Designing an antibody against an RCK N-terminal domain protein

The target is an RCK N-terminal domain-containing protein from unclassified Halobacteriales.

Target sequence: MDTLRTMLAEPRSGTAAGPTVLVVGDTYVASTVARALDAAVGVHLLTDDRGVAGHADGVPVWLAVDAEPDPEAAEVEPRDATSLHPGGITDLAALDASGAPDADVAVVAVGSDARSLLVAQLLRTEFETAEVVSVVEDPRSEETFERVVPETVCVADLVAATVTEALDERLSVARHA

Starting antibody Fv, with each chain numbered sequentially: VH: QVQLQHSGGGLEQPGGSLRISCAASGFTLDNAPVSWVRQAPGKGLQWVSTIRGKKSIIHYADSVRGRFTVSRDTSKNMVYLQMNSLRVEDTALYYCVKREDYDAFWGQGTLVTVSS VL: DIQMTQSPATLSVSPGETVTLSCRASQSVGILLAWYRHKAGQAPMILVSGALFRASGAPARFSGSGYGTEFTLTITSLQSEDFAVYYCLQYNPRPYTFGQGTKVEVK

Structure prediction before any mutation:
Amino acid sequence: MDTLRTMLAEPRSGTAAGPTVLVVGDTYVASTVARALDAAVGVHLLTDDRGVAGHADGVPVWLAVDAEPDPEAAEVEPRDATSLHPGGITDLAALDASGAPDADVAVVAVGSDARSLLVAQLLRTEFETAEVVSVVEDPRSEETFERVVPETVCVADLVAATVTEALDERLSVARHA
Amino acid sequence: QVQLQHSGGGLEQPGGSLRISCAASGFTLDNAPVSWVRQAPGKGLQWVSTIRGKKSIIHYADSVRGRFTVSRDTSKNMVYLQMNSLRVEDTALYYCVKREDYDAFWGQGTLVTVSS
Amino acid sequence: DIQMTQSPATLSVSPGETVTLSCRASQSVGILLAWYRHKAGQAPMILVSGALFRASGAPARFSGSGYGTEFTLTITSLQSEDFAVYYCLQYNPRPYTFGQGTKVEVK
Repeated sequence: MDTLRTMLAEPRSGTAAGPTVLVVGDTYVASTVARALDAAVGVHLLTDDRGVAGHADGVPVWLAVDAEPDPEAAEVEPRDATSLHPGGITDLAALDASGAPDADVAVVAVGSDARSLLVAQLLRTEFETAEVVSVVEDPRSEETFERVVPETVCVADLVAATVTEALDERLSVARHA
Repeated sequence: QVQLQHSGGGLEQPGGSLRISCAASGFTLDNAPVSWVRQAPGKGLQWVSTIRGKKSIIHYADSVRGRFTVSRDTSKNMVYLQMNSLRVEDTALYYCVKREDYDAFWGQGTLVTVSS
Repeated sequence: DIQMTQSPATLSVSPGETVTLSCRASQSVGILLAWYRHKAGQAPMILVSGALFRASGAPARFSGSGYGTEFTLTITSLQSEDFAVYYCLQYNPRPYTFGQGTKVEVK
């Protein structure tokens, strides 16, 4: 946590060799996080989802798919390099090519919590990534993640907190009336 | 198809040297992780070393560190294991293993025998 | 180094039975555990990686479960090719270590 907070508060110029943050995922949480961070630090996105890759517009993307892109579906104009890499987002070669050895922080946002956990553990062990933040889809998985990865963010918990905060003033006013 | 073809192997004396190799076909070695795993006669499987990544990051088991050297030649799609200062306990069937996602592809192995 | 202990050491069963093999790590390996089947005269074949992800060539009768220190491989409806030695492998952390193996033999 403190390492990521420091990096975001003090953007690092001159880190041209590789990314500061690697985002790995197949949901729009991954591309949304990548876009949000790209303004402040060097970010790479590894994904096996073409829609997620397209949504990350402006972020360097490694697309981990076996097949060539469908020419009729390729209407998105890439602004930055998009690299094709066969294998999936759980493949060590794809993680390596997208910048895992260079990344200070990784964010893992895979829709399958089991695959998310696998990627997070590979990053921690094979690439010794200092900070790994895992996005957990199912709150029932959170305890398992907390035993094996350093940082977790549960989607359902954040949404619930945000919605209840948005309603809190209205509920407080009704109760005092 | 992904295939790993072994070559080399044979008989050496303790203190001797031997190089064994693994030729890959059906995929490009580039940055693919490749491991050496061995099985001594009557024993289980033992990890020996792994080479991976564009920067050729290499890790060794303690029992072989300083004596064995892994290398690869991506232009020839080959991985090599140079074994120096051989010991009797290095006698084993040696496999190269390529990992890909949930999969692992094994060669058929090459026998290295170290005896007086 | 992490010690991987498999049980039972030997299992005598009939074709068609369902069996469960166990693998215990001396400290947590998370889910970075694989299962292999090794038939004499052949290269080992991976069945499961990441504790629960079946390898693409592995028959559907194989399934893995577990995390941390306790892992199982379940084989439903044993076939003739399943009489072999089974190894678990942890790959968190280095050095990677195999269990000593479980021999599954025909009764």

All structures and binding effects here are predicted by a model and should not be taken as laboratory results.

The first variant changes heavy aspartate 101 to glutamate and light phenylalanine 53 to arginine, and predicted affinity decreases sharply. In the starting design, our incumbent, heavy Asp101 hydrogen-bonds to target Thr90 and Asp91, while light Phe53 rests against target Ala114, Arg115 and Leu118. The variant cannot be placed reliably. Glutamate may overreach, or arginine may be repelled by target Arg115.

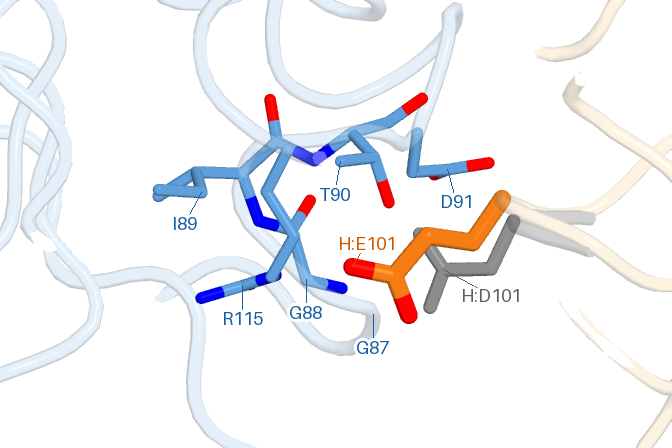
Heavy aspartate 101 to glutamate, overlaid on the incumbent's pose near target Thr90, Asp91 and Arg115, with the old side chain gray, the new one orange and the target blue. Only one of the repeated predictions is pictured each time, with dashes for its possible hydrogen bonds; the text follows the consensus of the predictions, so the two can differ.

Changing heavy lysine 55 to arginine and light phenylalanine 53 to histidine is predicted to diminish binding greatly. Heavy Lys55 forms a salt bridge with target Asp102, which arginine could in principle keep. Suspicion therefore falls on the polar histidine, though without a dependable pose this is only inference.

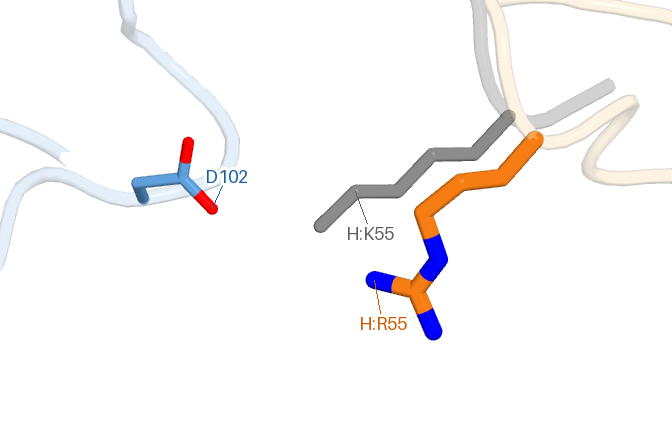
Heavy lysine 55 to arginine, overlaid on the incumbent's pose beside target Asp102.

The next variant combines heavy aspartate 30 to serine, heavy tyrosine 102 to phenylalanine, light isoleucine 31 to leucine and light leucine 52 to glutamine. It ranks lower. Heavy 30 and light 52 make little or no contact in either form, and heavy 102 stays against target Leu118. Light 31 trades target Leu118 for Ala114, keeping Leu117 and a backbone hydrogen bond to Gln121. Elsewhere, heavy Arg52 gains a salt bridge to target Asp96, but contacts with target Thr125, Glu126 and Glu128 thin out, which may explain the decline.

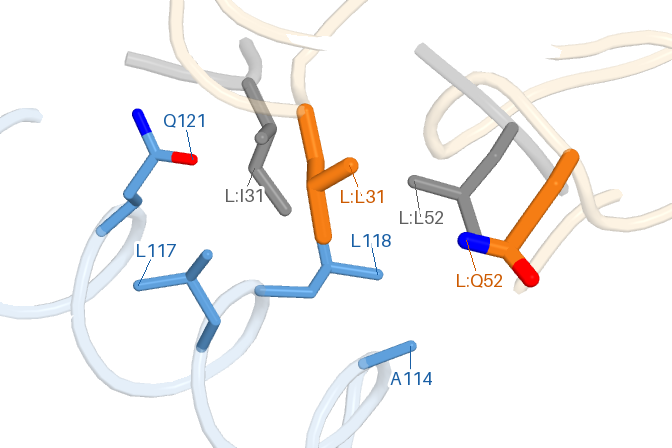
Light isoleucine 31 to leucine and leucine 52 to glutamine, with target Ala114, Leu117, Leu118 and Gln121.

With heavy proline 33 to serine, glutamate 100 to valine and tyrosine 102 to lysine, plus light leucine 32 to aspartate, computed binding goes down steeply. No clear pose emerges. In the incumbent, heavy Pro33 touches target Leu92, heavy Glu100 only grazes target Asp91, and light Leu32 lies against target Gln121, Leu122 and Thr125. Charges at heavy 102 and light 32 would face target leucines, a plausible cost because burying a charge strips away its water.

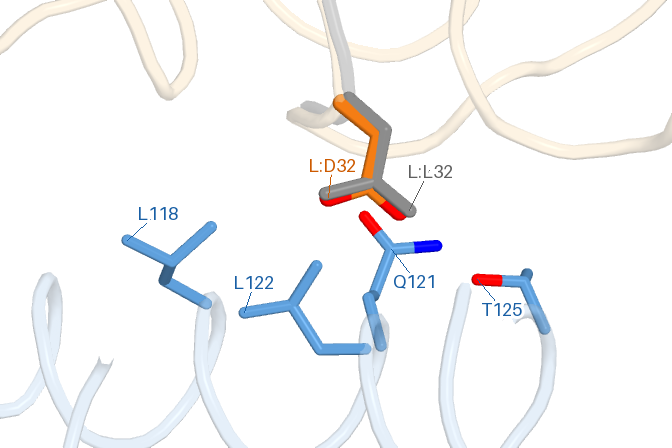
Light leucine 32 to aspartate, overlaid on the incumbent's pose among target Leu118, Gln121, Leu122 and Thr125.

For heavy glutamate 100 to arginine and aspartate 101 to tyrosine, with light glycine 30 to valine and tyrosine 96 to arginine, the predicted effect is strongly negative. The mutations replace heavy Asp101, which bonds to the target's Thr90 loop, and light Tyr96, which hydrogen-bonds to target Glu126. Arginine might seem a natural partner for that glutamate, but no trustworthy pose supports the pairing.

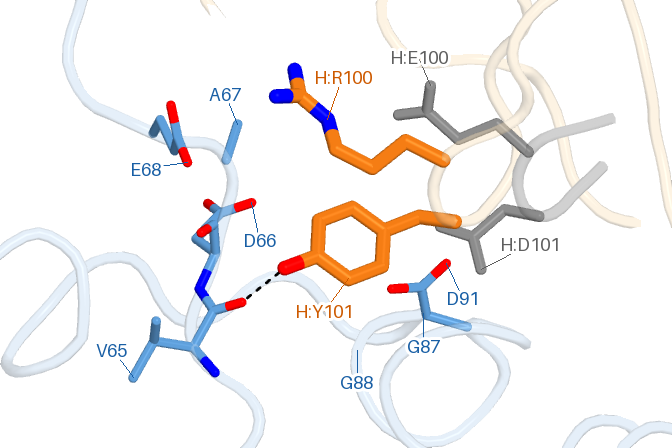
Heavy aspartate 101 to tyrosine and glutamate 100 to arginine, with target residues including Asp66, Glu68 and Asp91.

A variant carrying heavy lysine 54 to asparagine and light valine 29 to tyrosine ranks far lower. Heavy Lys54 bonds to target Asp96 through its backbone, which asparagine shares, and light Val29 merely brushes target Gln121. The pose becomes uncertain, and these contacts do not explain why. The bulky tyrosine might distort its own loop.

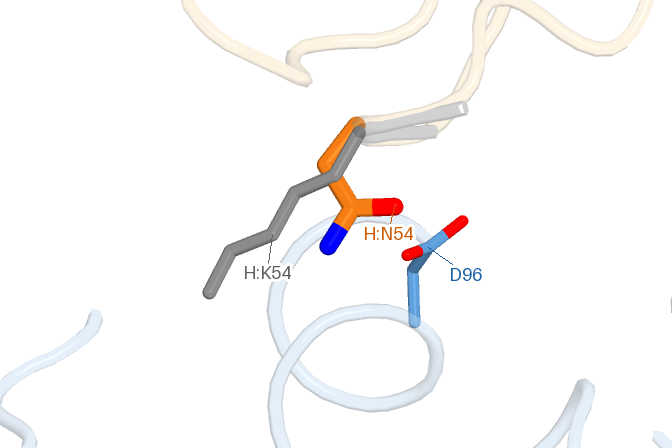
Heavy lysine 54 to asparagine, with target Asp96.

Heavy asparagine 31 to histidine together with heavy lysine 54 to glycine is predicted to boost binding. Asn31 contacts target Ala93 and hydrogen-bonds to its backbone. His31 spreads across target Ala93, Asp96 and Ala97 and hydrogen-bonds to Asp96 instead, its ring offering both a flat surface and a polar nitrogen. Heavy Gly54 keeps the backbone bond to target Asp96, which needs no side chain. Their shares of the gain cannot be separated, and both mutations enter the new incumbent.

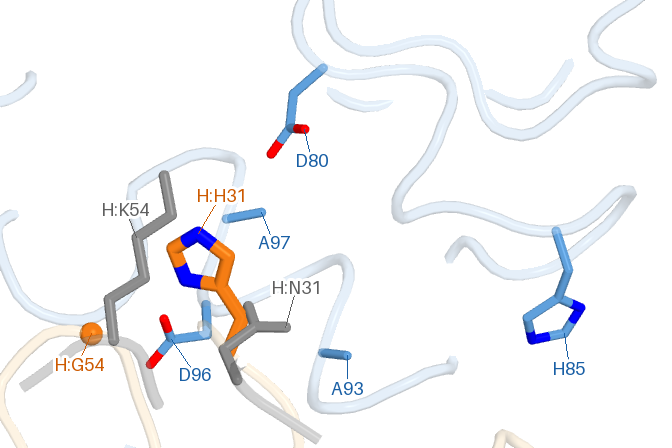
Heavy asparagine 31 to histidine and lysine 54 to glycine, with target Ala93, Asp96 and Ala97.

When heavy tyrosine 102 to lysine joins light glycine 30 to leucine, tyrosine 91 to phenylalanine and tyrosine 96 to phenylalanine, predicted affinity decreases markedly and the placement is unresolved. In this incumbent heavy Tyr102 hydrogen-bonds to target Arg115 as well as touching Leu118, so lysine may bring like charges together. Light Phe96 also lacks the hydroxyl that bonds to target Glu126. Light 30 and 91 have only marginal contacts to lose.

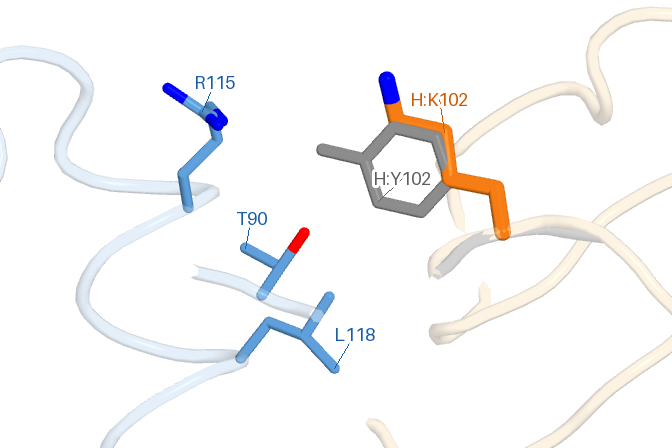
Heavy tyrosine 102 to lysine, overlaid on the incumbent's pose near target Thr90, Arg115 and Leu118.

Next come heavy histidine 31 to isoleucine and arginine 99 to asparagine, with light glycine 30 to serine and leucine 32 to lysine. Computed binding goes down a long way, leaving no credible pose. Isoleucine cannot reproduce the histidine's hydrogen bond to target Asp96, and lysine puts a charge where light Leu32 meets target Leu122. Either could matter.

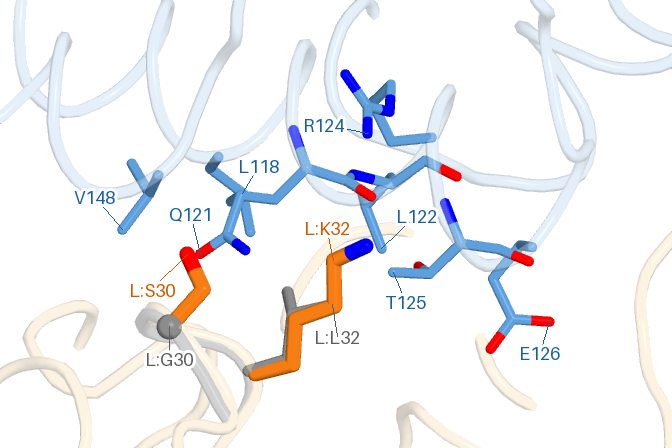
Light leucine 32 to lysine and glycine 30 to serine, overlaid on the incumbent's pose near target Gln121, Leu122 and Thr125.

The predicted effect of heavy glycine 53 to phenylalanine and glycine 54 to leucine, with light asparagine 92 to aspartate and tyrosine 96 to arginine, is heavily negative. The pose is indeterminate. Both glycines sit by target Asp96, where large side chains may not fit. Light Asn92 touches target Thr125, so aspartate would add negative charge close to target Glu126, just as that residue loses its tyrosine partner.

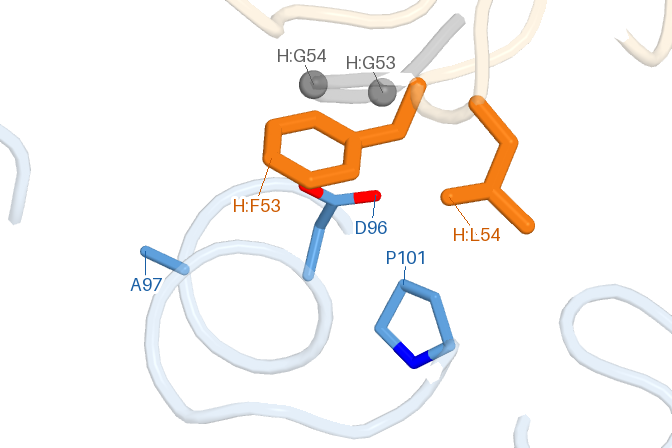
Heavy glycine 54 to leucine and glycine 53 to phenylalanine, overlaid on the incumbent's pose near target Asp96, Ala97 and Pro101.

Heavy alanine 32 to valine and glycine 53 to tryptophan, combined with light leucine 32 to asparagine and tyrosine 96 to tryptophan, yield a variant that ranks much lower. It has no settled pose. The small heavy residues just reach target Ala93 and Asp96, so crowding is possible. The light mutations remove a nonpolar partner for target Leu122 and the hydroxyl for Glu126.

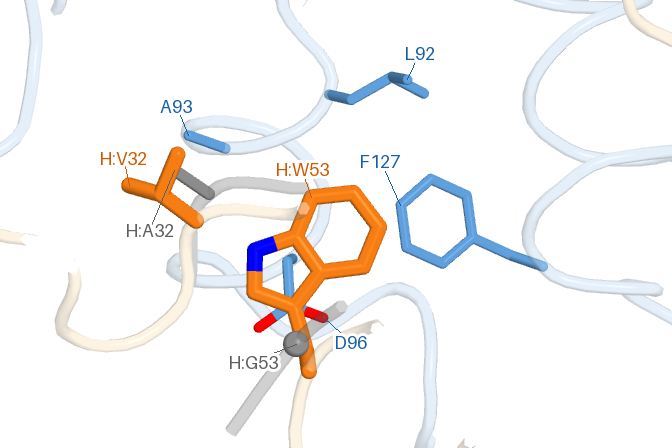
Heavy glycine 53 to tryptophan and alanine 32 to valine, overlaid on the incumbent's pose near target Leu92, Ala93, Asp96 and Phe127.

On the light chain alone, leucine 32 to glycine, phenylalanine 53 to proline, tyrosine 91 to tryptophan and arginine 94 to asparagine are together predicted to diminish binding severely. No convincing complex forms. Glycine and proline probably leave the target helix from Ala114 to Thr125 poorly covered, and asparagine cannot replace the salt bridge from light Arg94 to target Glu126.

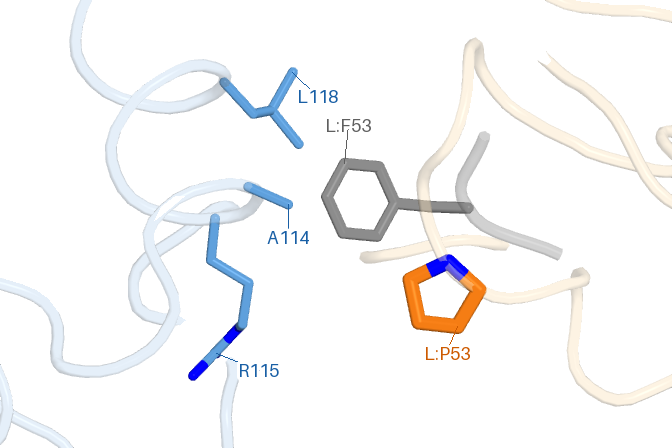
Light phenylalanine 53 to proline, overlaid on the incumbent's pose near target Ala114, Arg115 and Leu118.

Another variant changes heavy glycine 54 to isoleucine and arginine 99 to leucine, and light leucine 32 to phenylalanine and phenylalanine 53 to tyrosine. Predicted affinity decreases greatly, with no reliable pose. The light mutations look mild, but both add size against the same target helix. The fit there may be snug, although the heavy mutations near target Asp91 and Asp96 could equally be responsible.

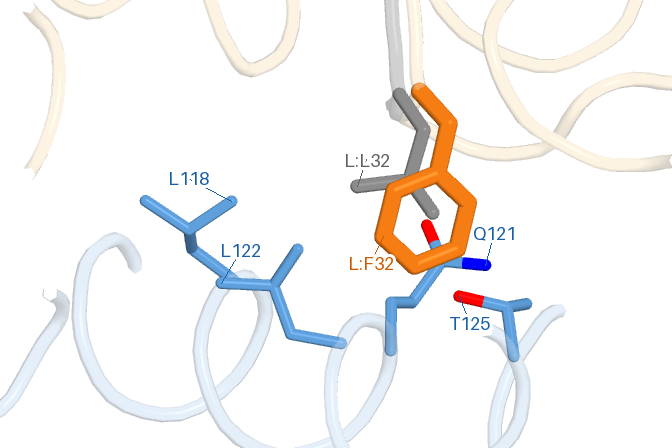
Light leucine 32 to phenylalanine, overlaid on the incumbent's pose among target Leu118, Gln121, Leu122 and Thr125.

With heavy aspartate 101 to glutamine and tyrosine 102 to phenylalanine, plus light glycine 30 to methionine and tyrosine 96 to arginine, the predicted effect is strongly negative. The antibody docks differently. Heavy Gln101 lies against target Leu92, without the bonds to Thr90 and Asp91, and heavy Phe102 moves to target Leu92, Leu122 and Glu126. Light Met30 reaches target Arg147, and light Arg96 pairs with target Glu128 instead of Glu126. The new contacts apparently do not repay the lost ones.

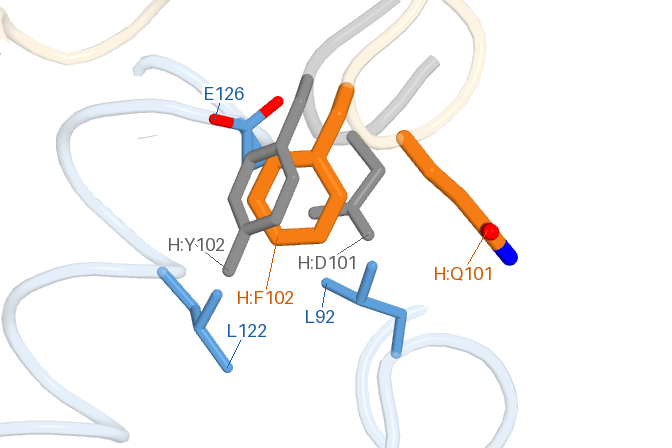
Heavy aspartate 101 to glutamine and tyrosine 102 to phenylalanine, with the incumbent overlaid on the new pose near target Leu92, Leu122 and Glu126.

Combining heavy proline 33 to serine and tyrosine 102 to phenylalanine with light isoleucine 31 to leucine and tyrosine 91 to phenylalanine makes computed binding go up substantially. The pose shifts. Heavy Ser33 gives up proline's contact with target Leu92 and hydrogen-bonds to target Asp91 through both its hydroxyl and its backbone, which proline, lacking an amide hydrogen, cannot do. Heavy Phe102 loses its hydrogen bond but lies against target Ala114, Arg115 and Leu118. Light Leu31 exchanges target Leu118 for Val148, and light Phe91 settles on target Leu122, which tyrosine only grazed.

Elsewhere, heavy Lys98 forms a salt bridge to target Asp91, and heavy Arg52 gains target Leu92 and Asp96, while heavy His31 loosens its hold. All four mutations pass into the new incumbent. Each has appeared in a lower-ranking variant, so its value may depend on its companions.

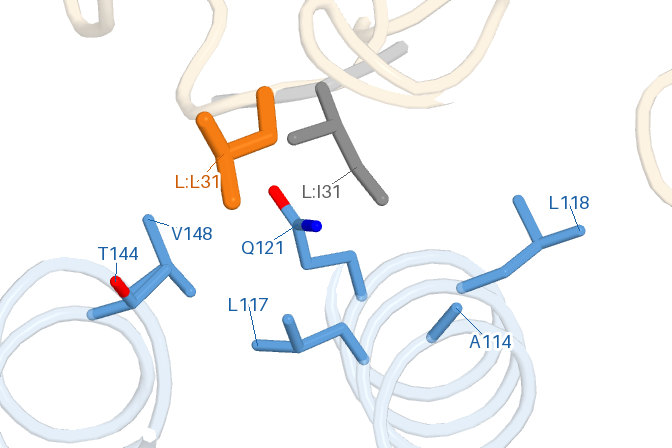
Light isoleucine 31 to leucine, with target residues including Leu117, Leu118, Gln121 and Val148.

A variant with heavy histidine 31 to asparagine and serine 33 to proline, and light leucine 52 to glutamine and phenylalanine 91 to tyrosine, ranks far lower. The pose moves again. Heavy Pro33 returns to target Leu92, the Ser33 and Lys98 bonds to target Asp91 vanish, and light Tyr91 leaves target Leu122. Heavy 31 and light 52 are marginal contacts before and after, and heavy Lys55 regains target Asp102. Since heavy Phe102 and light Leu31 remain, they appear insufficient by themselves, pointing to heavy Ser33 and light Phe91 without isolating either.

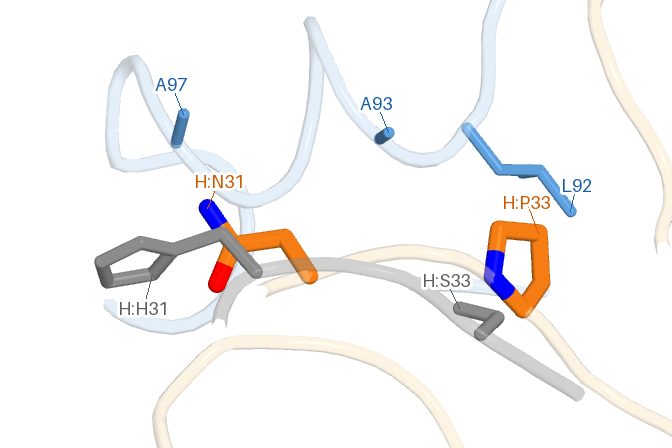
Heavy histidine 31 to asparagine and serine 33 to proline, with the incumbent overlaid on the new pose near target Leu92, Ala93 and Ala97.

The best design overall is thus the incumbent with heavy His31, Ser33, Gly54 and Phe102 and light Leu31 and Phe91. It ranks far higher than the start, and its interface is predicted with confidence.

Final sequence: VH: QVQLQHSGGGLEQPGGSLRISCAASGFTLDHASVSWVRQAPGKGLQWVSTIRGGKSIIHYADSVRGRFTVSRDTSKNMVYLQMNSLRVEDTALYYCVKREDFDAFWGQGTLVTVSS VL: DIQMTQSPATLSVSPGETVTLSCRASQSVGLLLAWYRHKAGQAPMILVSGALFRASGAPARFSGSGYGTEFTLTITSLQSEDFAVYYCLQFNPRPYTFGQGTKVEVK

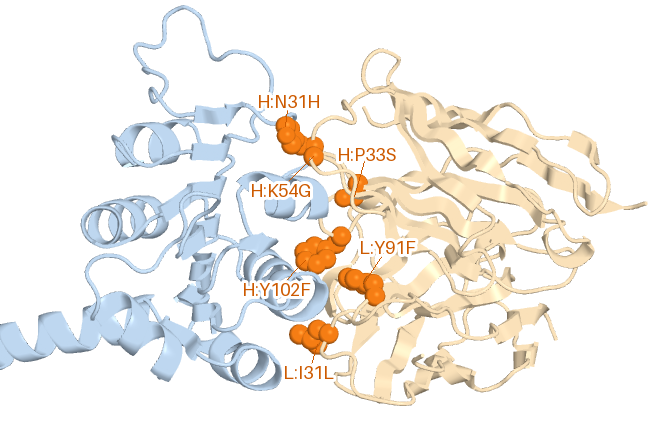
The final complex, with the target pale blue, the antibody pale orange and the side chains that differ from the start as orange spheres.

The predictions favor polar partners for the target's Thr90 and Asp91 loop. Heavy Ser33 and Lys98 engage Asp91, heavy Arg99 and Asp101 bond to Thr90, and that same aspartate pairs with target Arg115. Nearby, heavy Arg52 supplies a positive charge for target Asp96 and rests on target Leu92 and Phe127.

Along the target helix from Ala114 to Thr125, they favor nonpolar side chains: phenylalanine at heavy 102, light 53 and light 91, and leucine at light 31 and 32. Light Asn92 meets target Thr125 and light Tyr67 meets target Arg147, while target Glu126 takes a salt bridge from light Arg94 and a hydrogen bond from light Tyr96.

The predictions disfavor charges against the helix's leucines, bulk at heavy 53 and 54, and replacing heavy Asp101 or light Leu32, Phe53 or Tyr96. Because every variant carries several mutations, these preferences describe combinations more securely than single residues.